Biochemist: The target is the bacterial thiamine biosynthesis protein ThiS: MPTATIKLYSVLAQHLPPGAEKNTAPLQIDAATTVGGLIGSLNLPPQHCHLVLLNGVFVPPDARGSTPVRDGDALAIWPPVAGG

The starting design is a nanobody of 121 residues: QVQLVESGGGMVQPGGSLRLSCAASGFTLYNYIMSWVRRAPGKGPEWVSTIFKGSDYASYADSVKGRFTISRDNAKNTLYLQMNSLKPEDTALYYCARIDPTEEGLILSHWGQGTQVTVSS

This is the structural model for those sequences.
Amino acid sequence: MPTATIKLYSVLAQHLPPGAEKNTAPLQIDAATTVGGLIGSLNLPPQHCHLVLLNGVFVPPDARGSTPVRDGDALAIWPPVAGG
Amino acid sequence: QVQLVESGGGMVQPGGSLRLSCAASGFTLYNYIMSWVRRAPGKGPEWVSTIFKGSDYASYADSVKGRFTISRDNAKNTLYLQMNSLKPEDTALYYCARIDPTEEGLILSHWGQGTQVTVSS
């Protein structure tokens, strides 16, 4: 089963599925899964998705909808520094 | 040892331009999220601009969009802020900051002494 690792920090951690360890949870994906698709399906407020790293590489906002997430990938998301 | 040293500030009339520099040592700028932050007299820190690690993608506060440009020179390990069409409200102490992603969130891990920008007629 294809899976990715989702890591959500600060206020975004409240959106992790039950059973997550610290800031990390596995997530089932398919061939159509994109970074933007995961942000949407996890109900992450887009304004809080400030730093988005796919395997440590920054994904800018205009690329998120077209950037695929594949088996074994790690997606980490941080909100802005408080107030910003 | 991580160090950030800002320079290039000064006094300028409204409508003028300045280019701020931030010399970094102890780490490679390209591999880190870097920001400019400013403090006007009697106010708290205000985010100005960010350039993201491993890319040329940059973001700006609404108050400076179209007037300020963040950039870096990887060969010189130096961050820049080109400031055009300066206004009196841009008067502030400008800091170069390194932003570190942590389990607690994004934090300002290091900043310099700041460089003063004064815009007055």

How does it sit on ThiS?

Structural biologist: Every structure and effect here is a prediction, with no binding measurements behind it. Numbering is sequential along each chain, without an antibody scheme.

The interface is largely hydrophobic. The binder's Ile33 in CDR1, Phe52 in CDR2, and Pro101 and Leu106 in CDR3 gather around target Leu51. CDR2 also covers the target's Phe58 loop, while CDR3 reaches its Tyr9, Trp78 and Val81.

Biochemist: What does Y57F do in CDR2?

Structural biologist: Predicted affinity is lower. The binder's Tyr57 lies against target Phe58, Pro60 and Pro61, and with phenylalanine the nanobody has no reliable placement. Only the hydroxyl is removed, so it may matter, though the contacts don't show how.

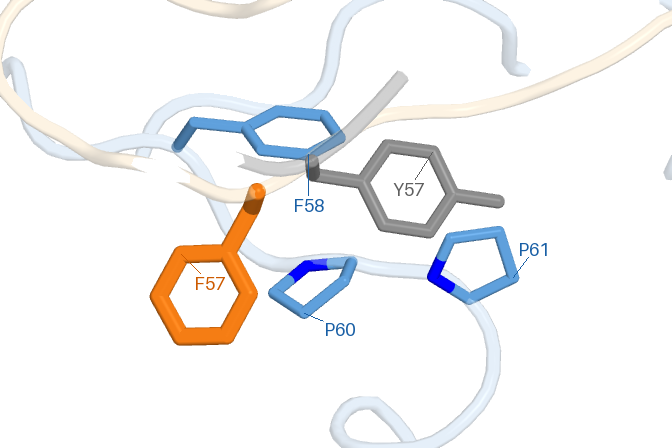
Y57F beside target Phe58, Pro60 and Pro61, with the old side chain gray, the new one orange and target residues blue. Only one of the repeated predictions is pictured each time, with dashes for its possible hydrogen bonds; some don't hold up in repeat predictions, and the text doesn't count them.

Biochemist: And Y57L?

Structural biologist: That is also computed to be unfavorable, and the binding arrangement is uncertain. Leucine is hydrophobic but lacks the flat ring that probably suits the target's phenylalanine and prolines. Tyr57 stays.

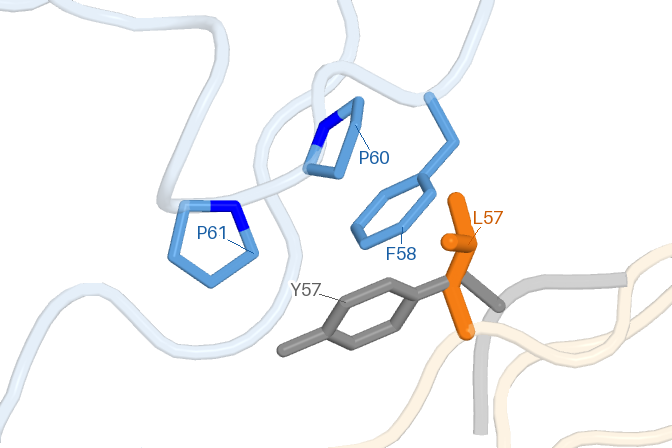
Y57L with target Phe58, Pro60 and Pro61.

Biochemist: How does P101F fare in CDR3?

Structural biologist: It lowers predicted affinity. The binder's Pro101 nestles against target Leu51 and Trp78, whereas the variant gives no dependable complex. Phenylalanine may be too bulky, or the loop may need proline's rigidity.

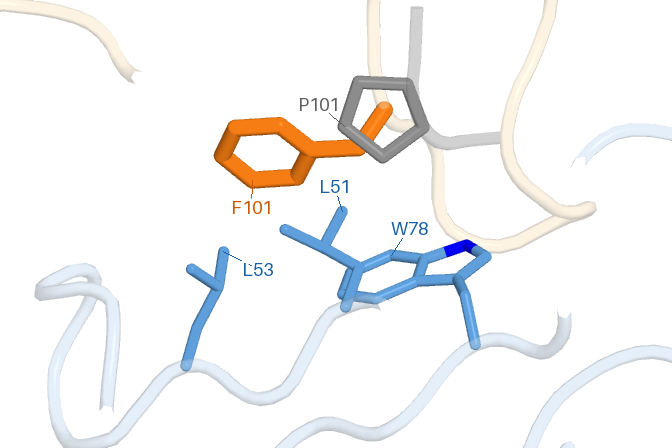
P101F near target Leu51, Leu53 and Trp78.

Biochemist: What about L108Y, further along CDR3?

Structural biologist: Predicted affinity is much higher, and this variant becomes the working design, on which further mutations are made. Both side chains contact target Val81, so a new partner doesn't explain the gain. The broader ring may cover that valine more fully.

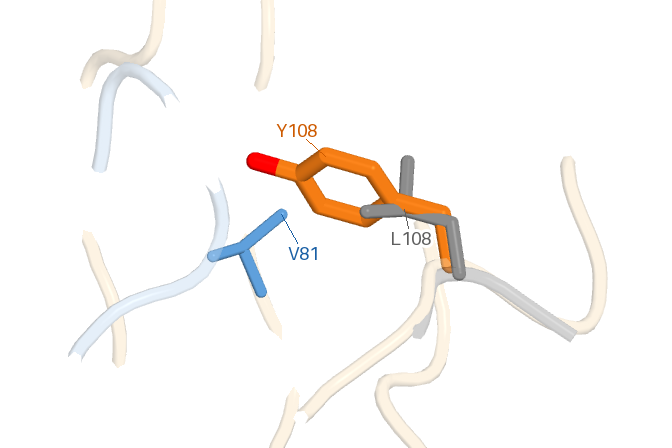
L108Y beside target Val81.

Biochemist: Suppose S55Y, Y57I and Y108K come together.

Structural biologist: The combination is computed to be strongly unfavorable. In the working design, Ser55 grazes target Phe58, Tyr57 lies along that residue's loop, and Tyr108 covers target Val81. The variant can't be placed with confidence. Losing the two existing rings is a plausible cause, but the mutations can't be separated.

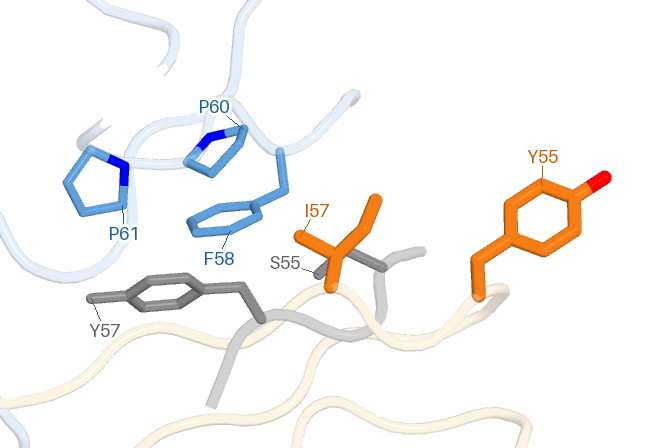
Y57I and S55Y with target Phe58, Pro60 and Pro61.

Biochemist: What happens with T102A in CDR3?

Structural biologist: Predicted affinity is far lower. The binder's Thr102 makes a backbone hydrogen bond to target Trp78, which alanine keeps, but neighboring Glu103 loses contact with target Tyr9. Threonine's side chain may therefore help shape the loop.

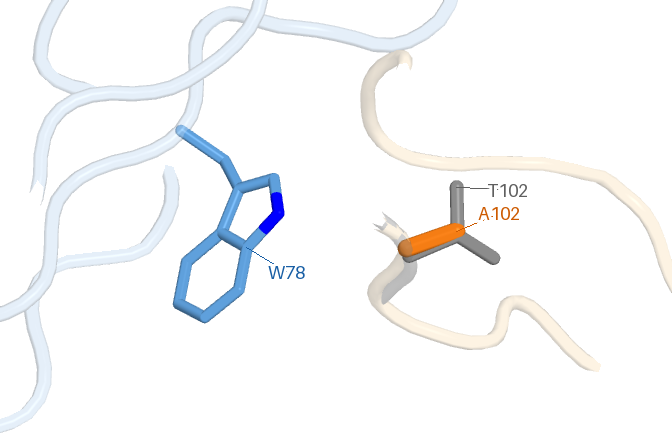
T102A beside target Trp78.

Biochemist: And F52W with P101Y and Y108V?

Structural biologist: Together they are computed to be very unfavorable, leaving no trustworthy pose. The binder's Phe52 normally fits against target His50, Leu51 and Phe58, and its Pro101 against Leu51 and Trp78. Enlarging both may crowd that patch, while valine offers target Val81 less surface than tyrosine does.

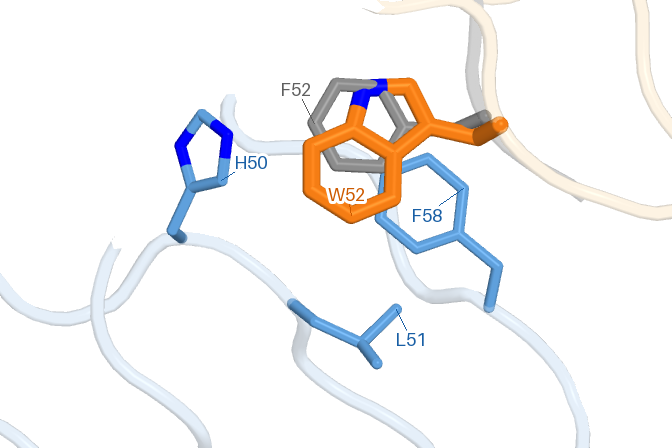
F52W with target His50, Leu51 and Phe58.

Biochemist: What comes of S55W, E103W and G105L?

Structural biologist: Much lower predicted affinity, again without a reliable complex. In the working design, Glu103 leans on target Tyr9 and forms a salt bridge with target Lys22, which tryptophan cannot do. The binder's Gly105 only skims target Ser10 and Trp78, as Ser55 does Phe58, but light contact need not mean room for a large side chain.

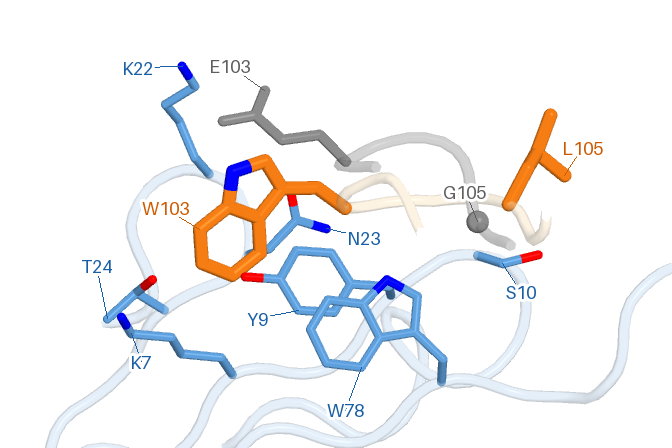
E103W and G105L laid onto the earlier design's pose, near target Tyr9, Ser10, Lys22 and Trp78.

Biochemist: How about L29V in CDR1, with K53P and S55T in CDR2?

Structural biologist: This set is computed to be favorable, and all three join the working design. Binder position 29 has no consistent target contact either way. Lys53 brushes target Leu53, Gly56 and Phe58, while proline brushes only Phe58, as do both serine and threonine at 55. These contacts explain little. Proline might steady CDR2, but no single mutation can take the credit.

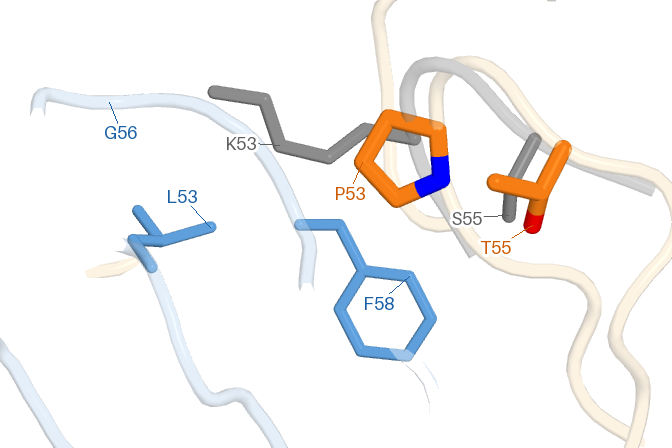
K53P and S55T near target Leu53, Gly56 and Phe58.

Biochemist: What does I33L do in CDR1?

Structural biologist: Predicted affinity is higher, so Leu33 is carried forward. Both isomers rest on target Leu51, but now the binder's Pro53 settles against it too. Moving the side chain's branch point may let the two loops fit more closely around that leucine.

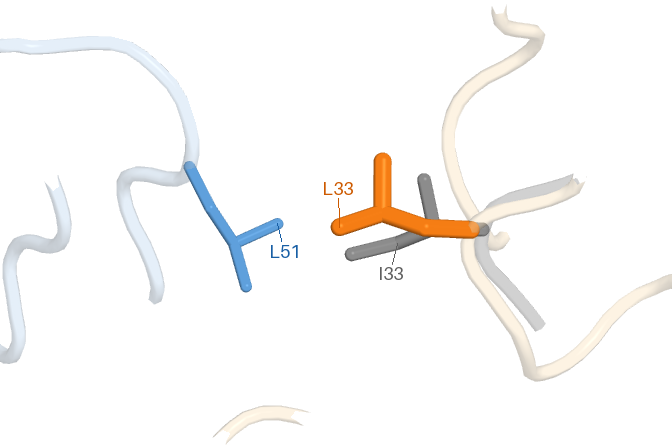
I33L beside target Leu51.

Biochemist: And L33I, G54S and E103D together?

Structural biologist: They are computed to be unfavorable. Ile33 still meets target Leu51, but the binder's Pro53 loses its packing there. Asp103 keeps target Tyr9 and drops the salt bridge to Lys22, presumably because aspartate is shorter. Position 54 makes no lasting contact before or after. The binder's framework Trp47 gains contact with target Gly83, evidently without compensating.

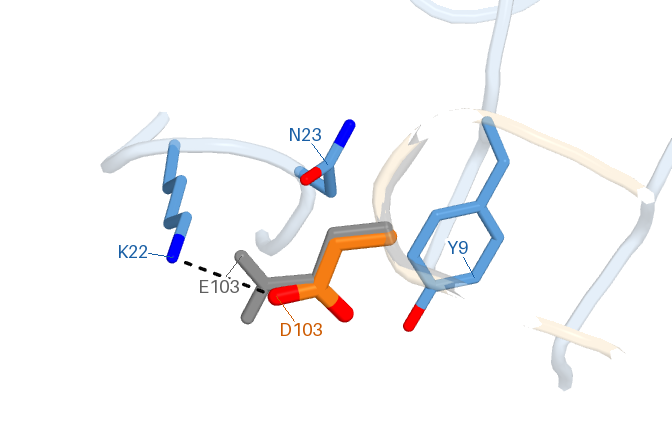
E103D with target Tyr9, Lys22 and Asn23.

Biochemist: How does T102S compare with the working design?

Structural biologist: Its predicted affinity is lower. The backbone hydrogen bond to target Trp78 persists, and binder Trp47 again reaches target Gly83, so the contacts don't account for the loss. Serine keeps the hydroxyl, which suggests that threonine's methyl group contributes.

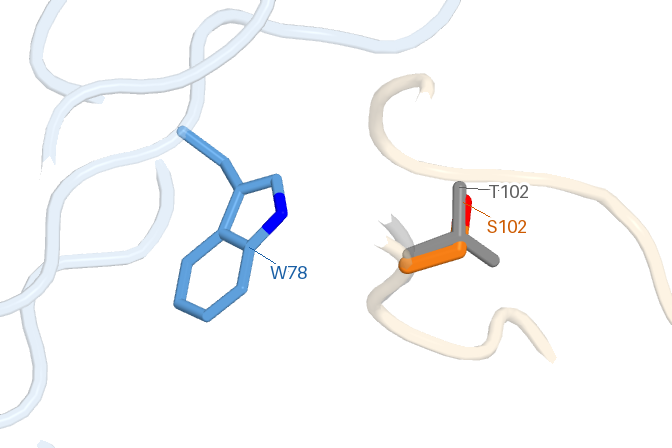
T102S beside target Trp78.

Biochemist: What of P53Q, Y57F and T102I?

Structural biologist: That variant is computed to be unfavorable. Where Pro53 sits against target Leu51, glutamine only glances off Leu51, Leu53 and Phe58. The binder's Phe57 here keeps tyrosine's partners, and Ile102 keeps the backbone bond to target Trp78. Looser packing at 53 may contribute, though it isn't isolated.

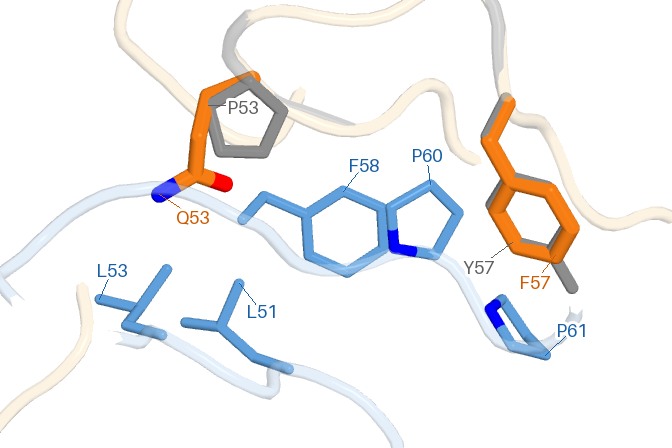
Y57F and P53Q with target Leu51, Leu53, Phe58, Pro60 and Pro61.

Biochemist: And the valine mutations T55V, P101V and L106V?

Structural biologist: Predicted affinity is far lower, and no convincing pose emerges. In the working design, Thr55 now rests on target Phe58, Pro101 meets target Leu51 and Trp78, and Leu106 spans those two and Val81. Valine may fall short at 106 or alter the loop at 101, so hydrophobicity alone seems insufficient.

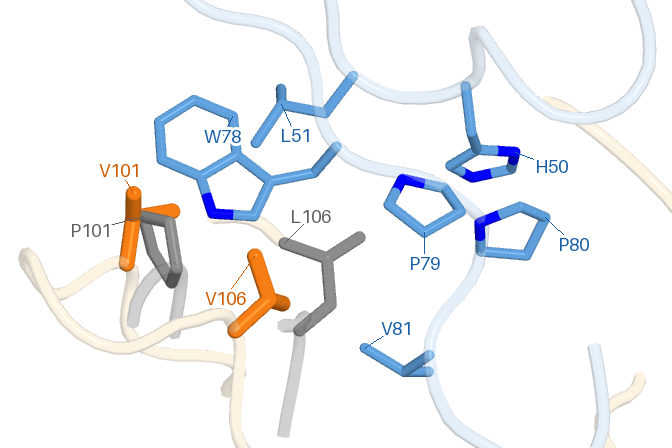
L106V and P101V near target Leu51, Trp78 and Val81.

Biochemist: What does T102I do alone?

Structural biologist: It is computed to be unfavorable, although the backbone bond to target Trp78 survives. Isoleucine branches like threonine but is larger and has no hydroxyl. Taken with alanine and serine, it suggests that this position prefers a small side chain with both branch and hydroxyl.

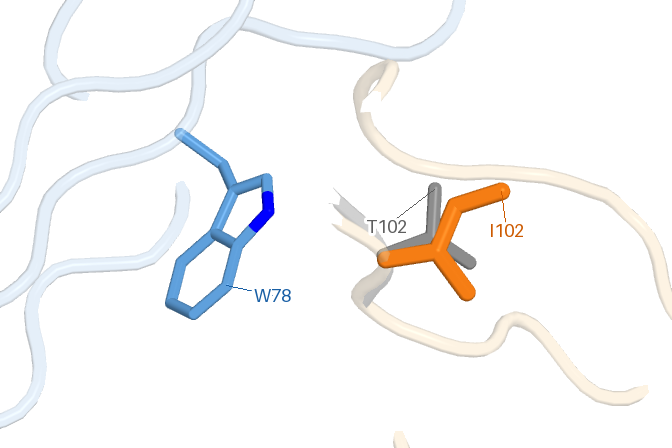
T102I beside target Trp78.

Biochemist: How do N31S, T55S and Y108L fare?

Structural biologist: Predicted affinity is lower. Binder position 31, in CDR1, has no stable target contact either way. Ser55 merely grazes target Phe58 where threonine rests on it, and Leu108 fails to keep tyrosine's steady contact with target Val81. Either loss could contribute.

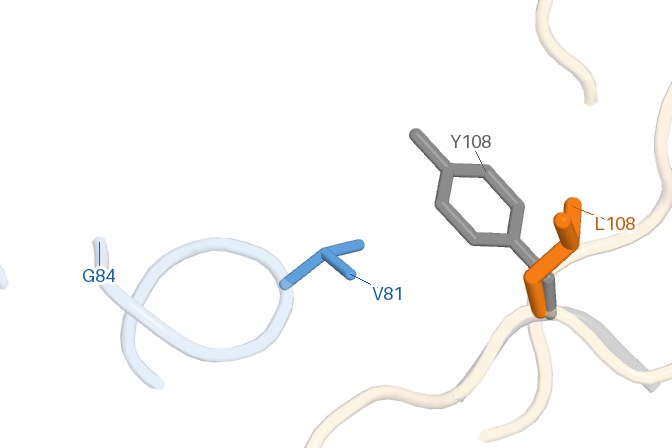
Y108L with target Val81 and Gly84.

Biochemist: Which design comes out best overall?

Structural biologist: The one carrying L29V, I33L, K53P, S55T and L108Y: QVQLVESGGGMVQPGGSLRLSCAASGFTVYNYLMSWVRRAPGKGPEWVSTIFPGTDYASYADSVKGRFTISRDNAKNTLYLQMNSLKPEDTALYYCARIDPTEEGLIYSHWGQGTQVTVSS

Its predicted affinity is much higher than the starting design's, and its interface is modelled with confidence. Alongside the CDR contacts already described, its Ile99 meets target Val81 and its framework Trp47 meets target Gly84.

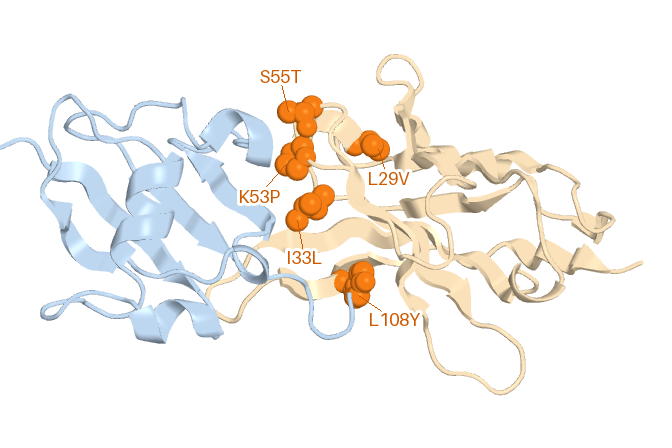
The whole final complex, with ThiS pale blue, the binder pale orange and side chains that differ from the start as orange spheres.

Biochemist: So what does ThiS want from a binder?

Structural biologist: The predictions favor closely fitted hydrophobic cover for target Leu51, from binder Leu33, Phe52, Pro53, Pro101 and Leu106, with the last two also meeting target Trp78. They favor tyrosine at 57, against the target's Phe58, Pro60 and Pro61, and at 108, over its Val81. Threonine is preferred at 102, whose backbone bonds to target Trp78. Thr55 appears to suit target Phe58, and Glu103 has the charge and reach for target Lys22. The evidence for binder positions 52, 53, 55, 103 and 106 is less direct, because they change only in combinations.

The predictions argue against replacing either tyrosine, Pro101 or Thr102, even with a similar residue, and against combinations that add bulk around the central patch or shorten Glu103 or Leu106.